User: The target is a HIT domain-containing protein from Hyphomicrobiales: MTDDRQAEWKLDQKWHDRVTGAACELCTLLEADTAVSLEGHKVADLRVSRWILGQNQYIRGYSILVLSSHAVELFELEKEVRGQFVDDIADASQALQRVLSPIKINLEIQGNVVPHLHCHIKPRFLVDRPGHARIFQNAGKIVLPDEDYQSMVSQLRDHIG

The starting nanobody, numbered sequentially, is: QVQLQESGGGLVQAGGSLRLSCAASGSTYRLIVSGWYRQAPGKQRELLASIYSNGYLYYADSVKDRFTISRDNAKNTVYLQINSLKPEDTAVYYCNSDYLINLESEESYWGQGTQVTVSS

Structure prediction before any mutation:
């Protein structure tokens, strides 16, 4: 089997295991239930999702909401659960608005690598206006001192709801 | 940057055994899967065995009865026990590990390889 064929097989197996939940990195994160993970710092468990303050703060307040059950596409969710996921996104976004005063909050649901449903929440600020977006895309990873994460998590928790 | 270093290769008589090791260093990322490959002169590199971070195992049919993959998480080391060696097992053996960089990005790293030579 050629190197290209071996690479394709390995990629297919990883995708299959992620989609089925047999080896899903976000399922593992949820089960471990730690205050700090490689993905970031746990803010709260919401209705149907876990709110993680992202480890990479290239965008101030960058967060990830991870659906608490394993599902890949929104249409797989029962209507009530899907609605609760949207409510969780709104509640986390509002807390971010209250604490950080962004000018807009961008939401992204992707999943081409880890397909377990998760929403990236990206607060944007005046310094992020058009013409500056390329700079942030090239900034690389920004990791804060631990006490800064702890302070931000505490403030965000105080403003949920 | 992740670095992978293989060891444990060498010259061995047919019927013998070797234990290959792959030590990882420099990683702060989440490990997804590690695997062992081999490449004989003039041949394509072939996957022999894989071990996922959750413990799932894969073996190629050609080696499933003779090779065993395992991991020591405390040492960040993946092993391949290779038994009942035949001259046909002569090859350079490589380890490979995939890491999750973030939820939308992953990277694959390779070691430099360790030679296994099986004499009749």
């Amino acid at each position: 089997m050629t190197d290209d064929r071996q690479a394709e097989w390995k990629l297919d197996q990883k995708w299959h295991d992620r989609v089925t939940g047999a080896a899903c990195e976000l399922c593992t994160l949820l089960e471990a239930d730690t205050a700090v993970s490689l993905e970031g710092h746990k803010v709260a468990d919401l209705r149907v999702s876990r709110w993680i303050l992202g480890q990479n703060q290239y965008i101030r307040g960058y967060s990830i909401l991870v659906l608490s059950s394993h599902a890949v596409e929104l249409f797989e969710l029962e209507k009530e659960v899907r609605g609760q996921f949207v409510d969780d996104i709104a509640d986390a976004s509002q807390a971010l608005q209250r604490v950080l005063s962004p000018i807009k909050i961008n939401l992204e649901i992707q999943g081409n690598v880890v397909p377990h449903l998760h929403c990236h929440i990206k607060p944007r600020f005046l310094v992020d206006r058009p013409g500056h977006a390329r700079i942030f895309q090239n900034a690389g990873k920004i990791v804060l001192p631990d006490e800064d994460y702890q302070s931000m998590v505490s403030q965000l928790r105080d403003h949920i709801g | 940057q992740v670095q992978l270093q293989e060891s444990g290769g060498g010259l061995v008589q047919a019927g013998g055994s070797l234990r290959l090791s792959c030590a990882a260093s420099g990683s702060t990322y989440r490990l997804i899967v590690s695997g062992w490959y081999r490449q004989a002169p003039g041949k394509q590199r072939e996957l022999l065995a894989s071990i996922y971070s959750n413990g799932y195992l894969y073996y190629a049919d050609s080696v499933k009865d003779r090779f065993t993959i395992s991991r020591d998480n405390a040492k960040n080391t993946v092993y391949l026990q290779i038994n009942s060696l035949k001259p046909e097992d002569t090859a350079v053996y490589y380890c490979n590990s995939d890491y999750l960089i973030n939820l939308e990005s992953e990277e694959s790293y390779w070691g430099q390889g360790t030679q296994v030579t099986v004499s009749s």

Advisor: Every structure and binding outcome here comes from prediction rather than measurement.

User: What is the expected affinity change for the D98T/E106A variant?

Advisor: A large predicted decrease, so the starting design remains the parent sequence. The binder's Asp98 forms salt bridges with target Lys10 and Lys14, and its Glu106 with Lys14 and Arg18. With both CDR3 charges gone, no reliable binding arrangement emerges. This basic patch may need an acidic partner, but the trial cannot separate the mutations.

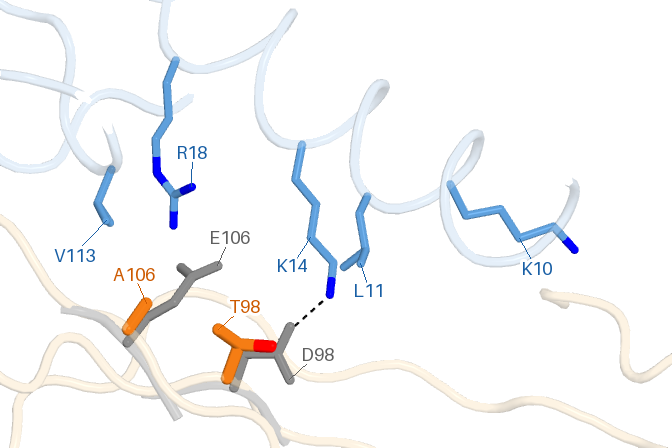
D98T/E106A near target Lys10, Lys14 and Arg18, with old side chains gray, new ones orange and target residues blue. In every panel, a dashed line is a polar contact in that particular model; the text follows the consensus of the predictions, so the two can differ.

User: Does E107L compromise binding relative to the parent sequence?

Advisor: No, predicted binding is about equal, and the mutation is not kept. Neither glutamate nor leucine at this CDR3 position holds a lasting contact with the target. The binder's Asn102 newly touches target Gln137, without evident benefit.

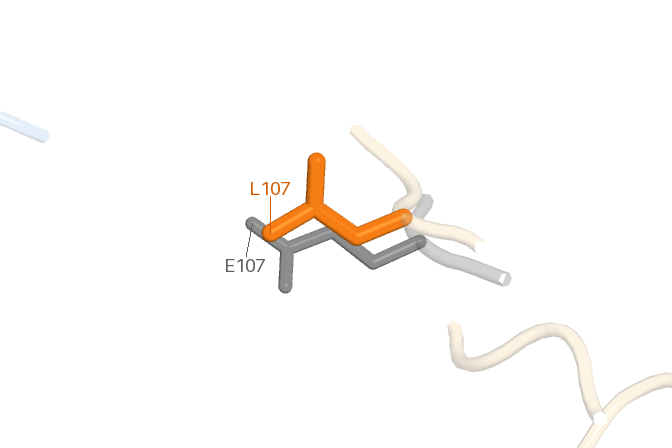
E107L, with no target residue close enough to draw.

User: After R30I/E106A, does binding go down?

Advisor: No, it is predicted to rise sharply, making this the parent sequence. In CDR1, Ile30 keeps arginine's contact with target Leu38 but loses Glu25 and the Glu39 salt bridge. Ala106 gives up its predecessor's salt bridges while staying against target Val113.

The binder also shifts, leaving target Trp9 and Lys10, and its Val33, Leu47 and Tyr52 settle against Lys14, Gln13 and Asp17, respectively. That repositioning may explain the gain. Since E106A is tolerated here, D98T becomes the likelier cause of the first trial's loss.

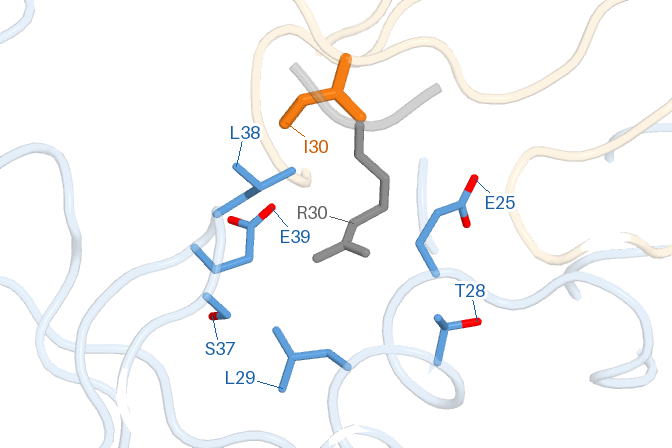
R30I beside target Glu25, Leu38 and Glu39.

User: How would binding shift if the binder took on I30R/L100M?

Advisor: It is predicted to strengthen, and both mutations enter the parent sequence. The restored Arg30 regains its salt bridge with target Glu39. In CDR3, Leu100 only grazes the target, whereas the longer, flexible methionine reaches Glu25. The binder's Leu103 also adds a backbone hydrogen bond with target Val113. Either mutation could be responsible.

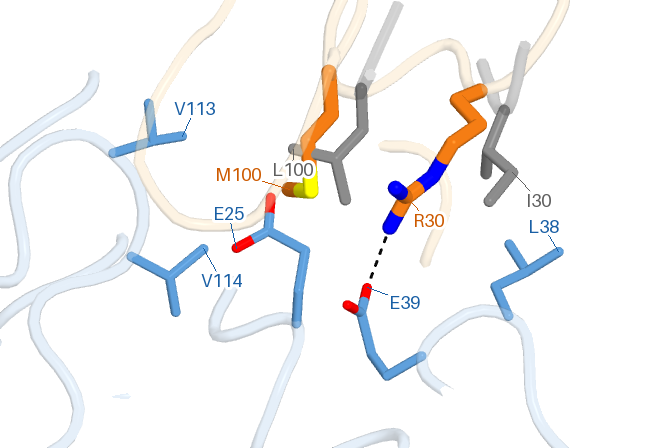
I30R/L100M near target Glu25, Leu38, Glu39 and Val113.

User: Say whether I32F/Y52T hurts or helps binding.

Advisor: It hurts considerably in the prediction and is dropped. In CDR1, Phe32 rests on target Arg18, which isoleucine only brushes. In CDR2, however, Thr52 loses tyrosine's packing against target Asp17 and Ala23 and its hydrogen bond to Asp17. The binder's Asn54 also loses its bond to the target's Ala22 backbone. Threonine may be too short, though the bulky phenylalanine could contribute.

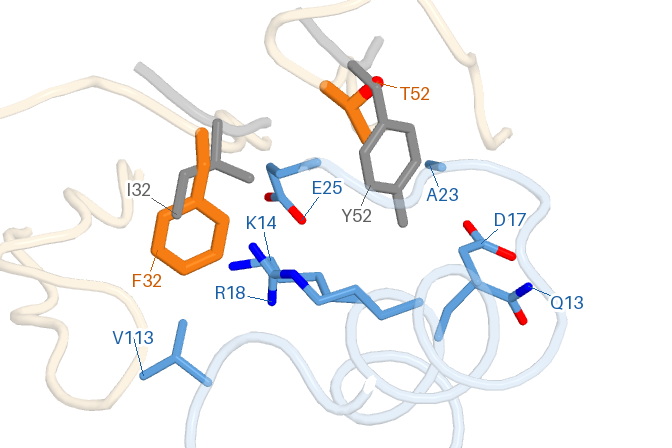
I32F/Y52T near target Asp17, Arg18 and Ala23.

User: What effect does R30Q/N54K have on recognition of the target?

Advisor: Predicted recognition suffers, so the parent sequence stands. The neutral Gln30 still touches target Leu38 but cannot form a salt bridge with Glu39. In CDR2, Lys54 lies against target Thr28, giving up asparagine's hydrogen bond to the Ala22 backbone. Either lost polar interaction could account for the decline.

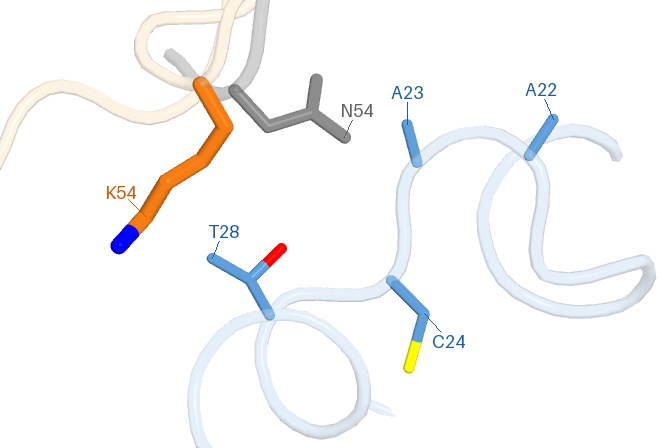
N54K near target Ala22, Ala23 and Thr28.

User: What affinity change is expected from V33T?

Advisor: A predicted increase, and Thr33 joins the parent sequence. Threonine is close to valine in shape, so this CDR1 residue still packs against target Lys14, while its hydroxyl adds a hydrogen bond to Arg18. The binder's Tyr52 also gains contact with both residues. A small polar group seems well suited to this charged face of the helix.

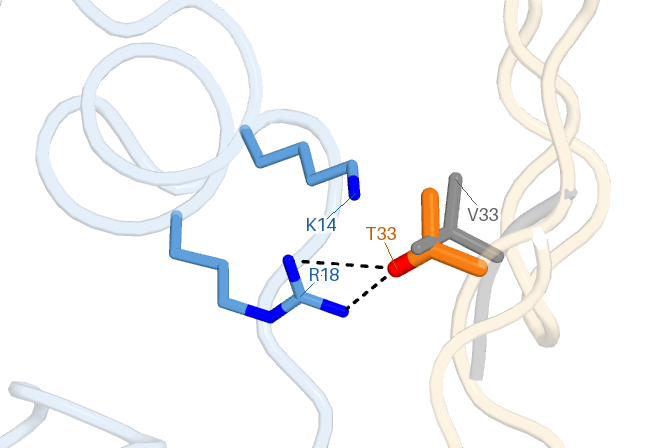
V33T beside target Lys14 and Arg18.

User: Does R30F/Y56V compromise binding?

Advisor: Yes, predicted binding falls steeply, and neither mutation is kept. Phe30 retains target Leu38 but loses Glu25 and the Glu39 salt bridge. In CDR2, Tyr56 covers target Asp17, Ala22 and Ala23, whereas valine scarcely reaches Ala22. The binder's Thr33 and Tyr52 also lose hold of target Arg18, suggesting that the disturbance spreads.

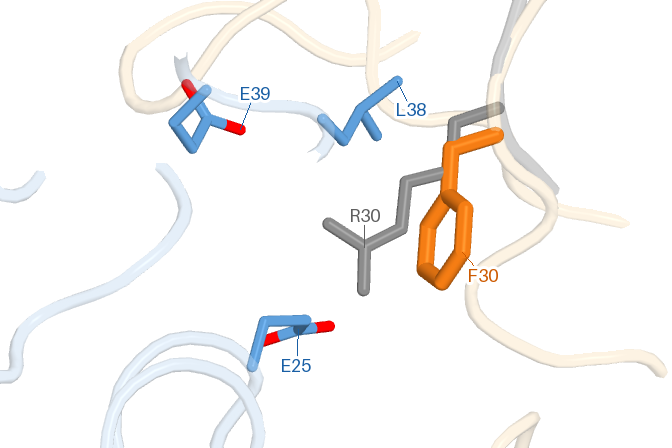
R30F beside target Glu25, Leu38 and Glu39.

User: Does binding drop after S53A/S105A?

Advisor: No, it stays about level in the prediction, and the parent sequence is unchanged. The binder's Ser53 only skims target Glu25, and alanine there makes no consistent contact. Its residue 105 brushes target Val113 either way. Neither hydroxyl appears to matter much.

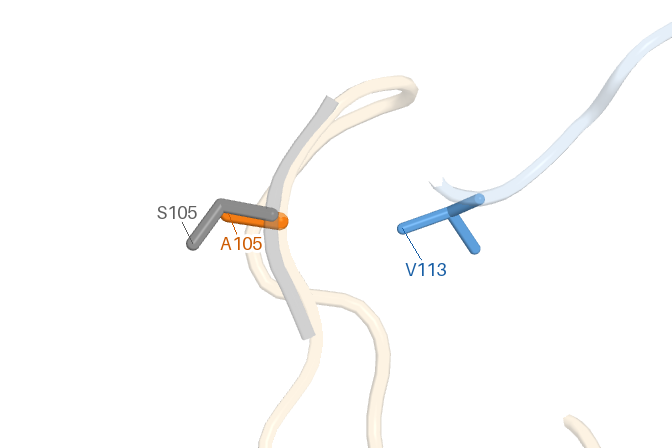
S105A near target Val113.

User: How would binding shift with Y52F/E104A?

Advisor: It is predicted to weaken greatly, so both mutations are discarded. Phe52 preserves the ring's packing but lacks the hydroxyl that bonds to target Asp17. In CDR3, Glu104 hydrogen-bonds to target His118 and His120 and to the backbone of Gly111 and Asn112, and alanine loses all of this. The binder's neighbouring Leu103 also loses its backbone bonds to target Val113 and Val114. Removing the glutamate is probably the larger blow, although the trial does not isolate it.

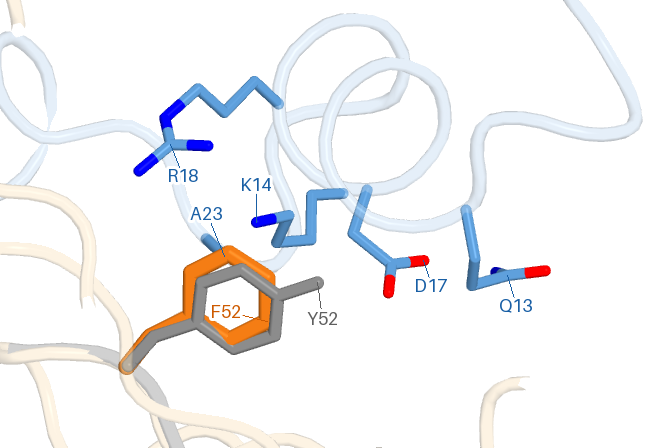
Y52F near target Lys14, Asp17, Arg18 and Ala23.

User: Does Y52Q/Y58T hurt or help?

Advisor: It hurts badly, by prediction, and is not carried forward. Gln52 keeps a hydrogen bond to target Asp17 but loses the ring's packing across Lys14, Asp17, Arg18 and Ala23. Also in CDR2, Thr58 gives up tyrosine's contact with target Gln13, and the binder's Thr33 loses its bond to Arg18. Aromatic surface seems important along this helix, though either tyrosine could matter more.

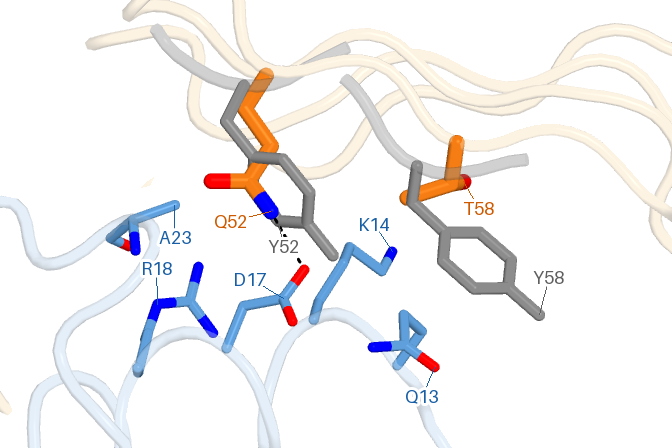
Y52Q/Y58T near target Gln13, Lys14, Asp17 and Arg18.

User: How does R30Y/N54L affect recognition?

Advisor: Predicted recognition suffers greatly, and the parent sequence stays. Tyr30 keeps only target Leu38, with no positive charge to offer Glu39. Leu54 touches target Glu25 and Thr28, but its side chain cannot hydrogen-bond to Ala22. As with R30Q/N54K, nonpolar contact apparently fails to replace the polar pairings.

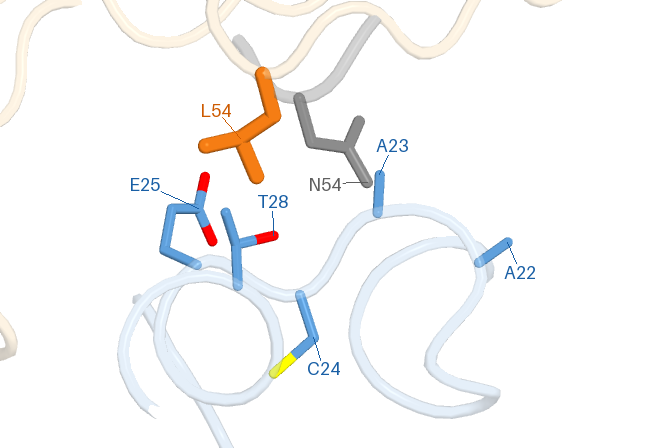
N54L near target Ala22, Glu25 and Thr28.

User: What is the expected affinity change for Y56L?

Advisor: A large predicted decrease, so Tyr56 stays. Leucine still touches target Ala22 but loses Asp17 and Ala23, and the binder's Tyr52 slips off target Arg18. This lone mutation shows that the position matters in the predictions. Valine loses the same contacts, suggesting that a broad ring is needed to span the target's helix and adjoining loop.

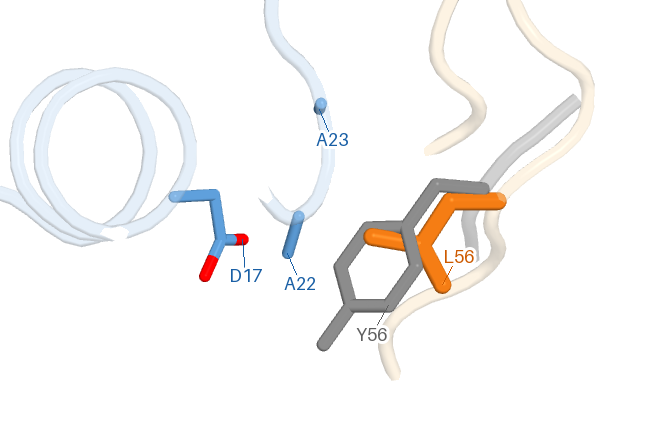
Y56L beside target Asp17, Ala22 and Ala23.

User: Does T33E/L103W compromise binding?

Advisor: Yes, severely in the prediction, which finds no dependable placement for the binder, so both are dropped. The binder's Leu103 normally nestles among target Leu26, Glu39, Ile64, Val114 and His118, where tryptophan may be too bulky. Glu33 might complement target Lys14 and Arg18 in charge, but could be too long for threonine's place. Without a trustworthy structure, both explanations are tentative.

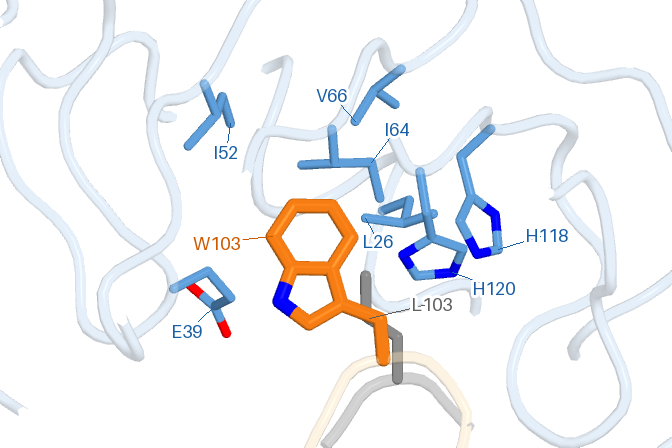
L103W near target Leu26, Glu39, Ile64 and His118.

User: After S105R, does binding go down?

Advisor: No, predicted binding is essentially level, and the mutation is not adopted. Like serine and alanine, arginine at this CDR3 position only grazes target Val113, so size and charge seem to matter little here.

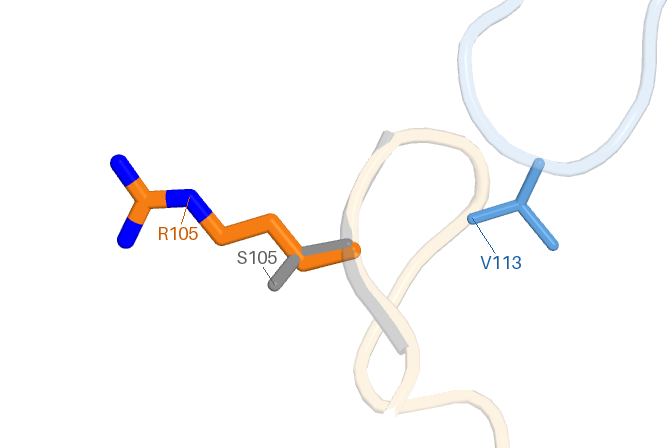
S105R near target Val113.

User: Which design is best overall, and what does this target want from a binder?

Advisor: The best carries V33T/L100M/E106A and is predicted to bind far better than the start, with a confidently modelled interface: QVQLQESGGGLVQAGGSLRLSCAASGSTYRLITSGWYRQAPGKQRELLASIYSNGYLYYADSVKDRFTISRDNAKNTVYLQINSLKPEDTAVYYCNSDYMINLESAESYWGQGTQVTVSS

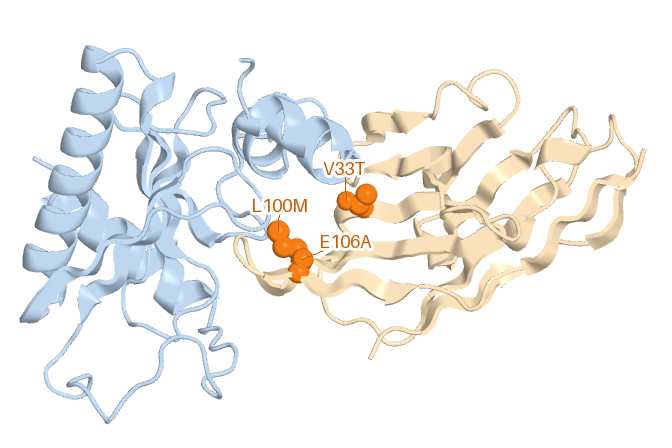
The final complex, with the target pale blue, the binder pale orange and side chains that differ from the start as orange spheres.

The predictions favor a CDR3 with a leucine-sized hydrophobic residue at 103, tucked against target Leu26, Ile64 and Val114, and a glutamate at 104 bonding to target His118 and His120. They also favor keeping the binder's Asp98 paired with target Lys14, with Met100 and a small Ala106 against target Val113.

Along the target's helix and adjoining loop, they favor a small hydroxyl side chain at binder position 33 for Arg18, tyrosines at 52 and 56 around Asp17 and Ala23, and another at 58 against Gln13. The binder's Asn54 suits the target's Ala22 backbone, and its Arg30 suits Glu39, although a design with Ile30 also fares well.

Only Thr33 and Tyr56 are supported by single mutations, so the other preferences are inferred from paired changes. Binder positions 53, 105 and 107 look tolerant but offer no gain. The predictions argue against shrinking the CDR2 tyrosines, stripping the charge from Asp98 or Glu104, crowding position 103, or trading well-placed polar bonds for hydrophobic bulk.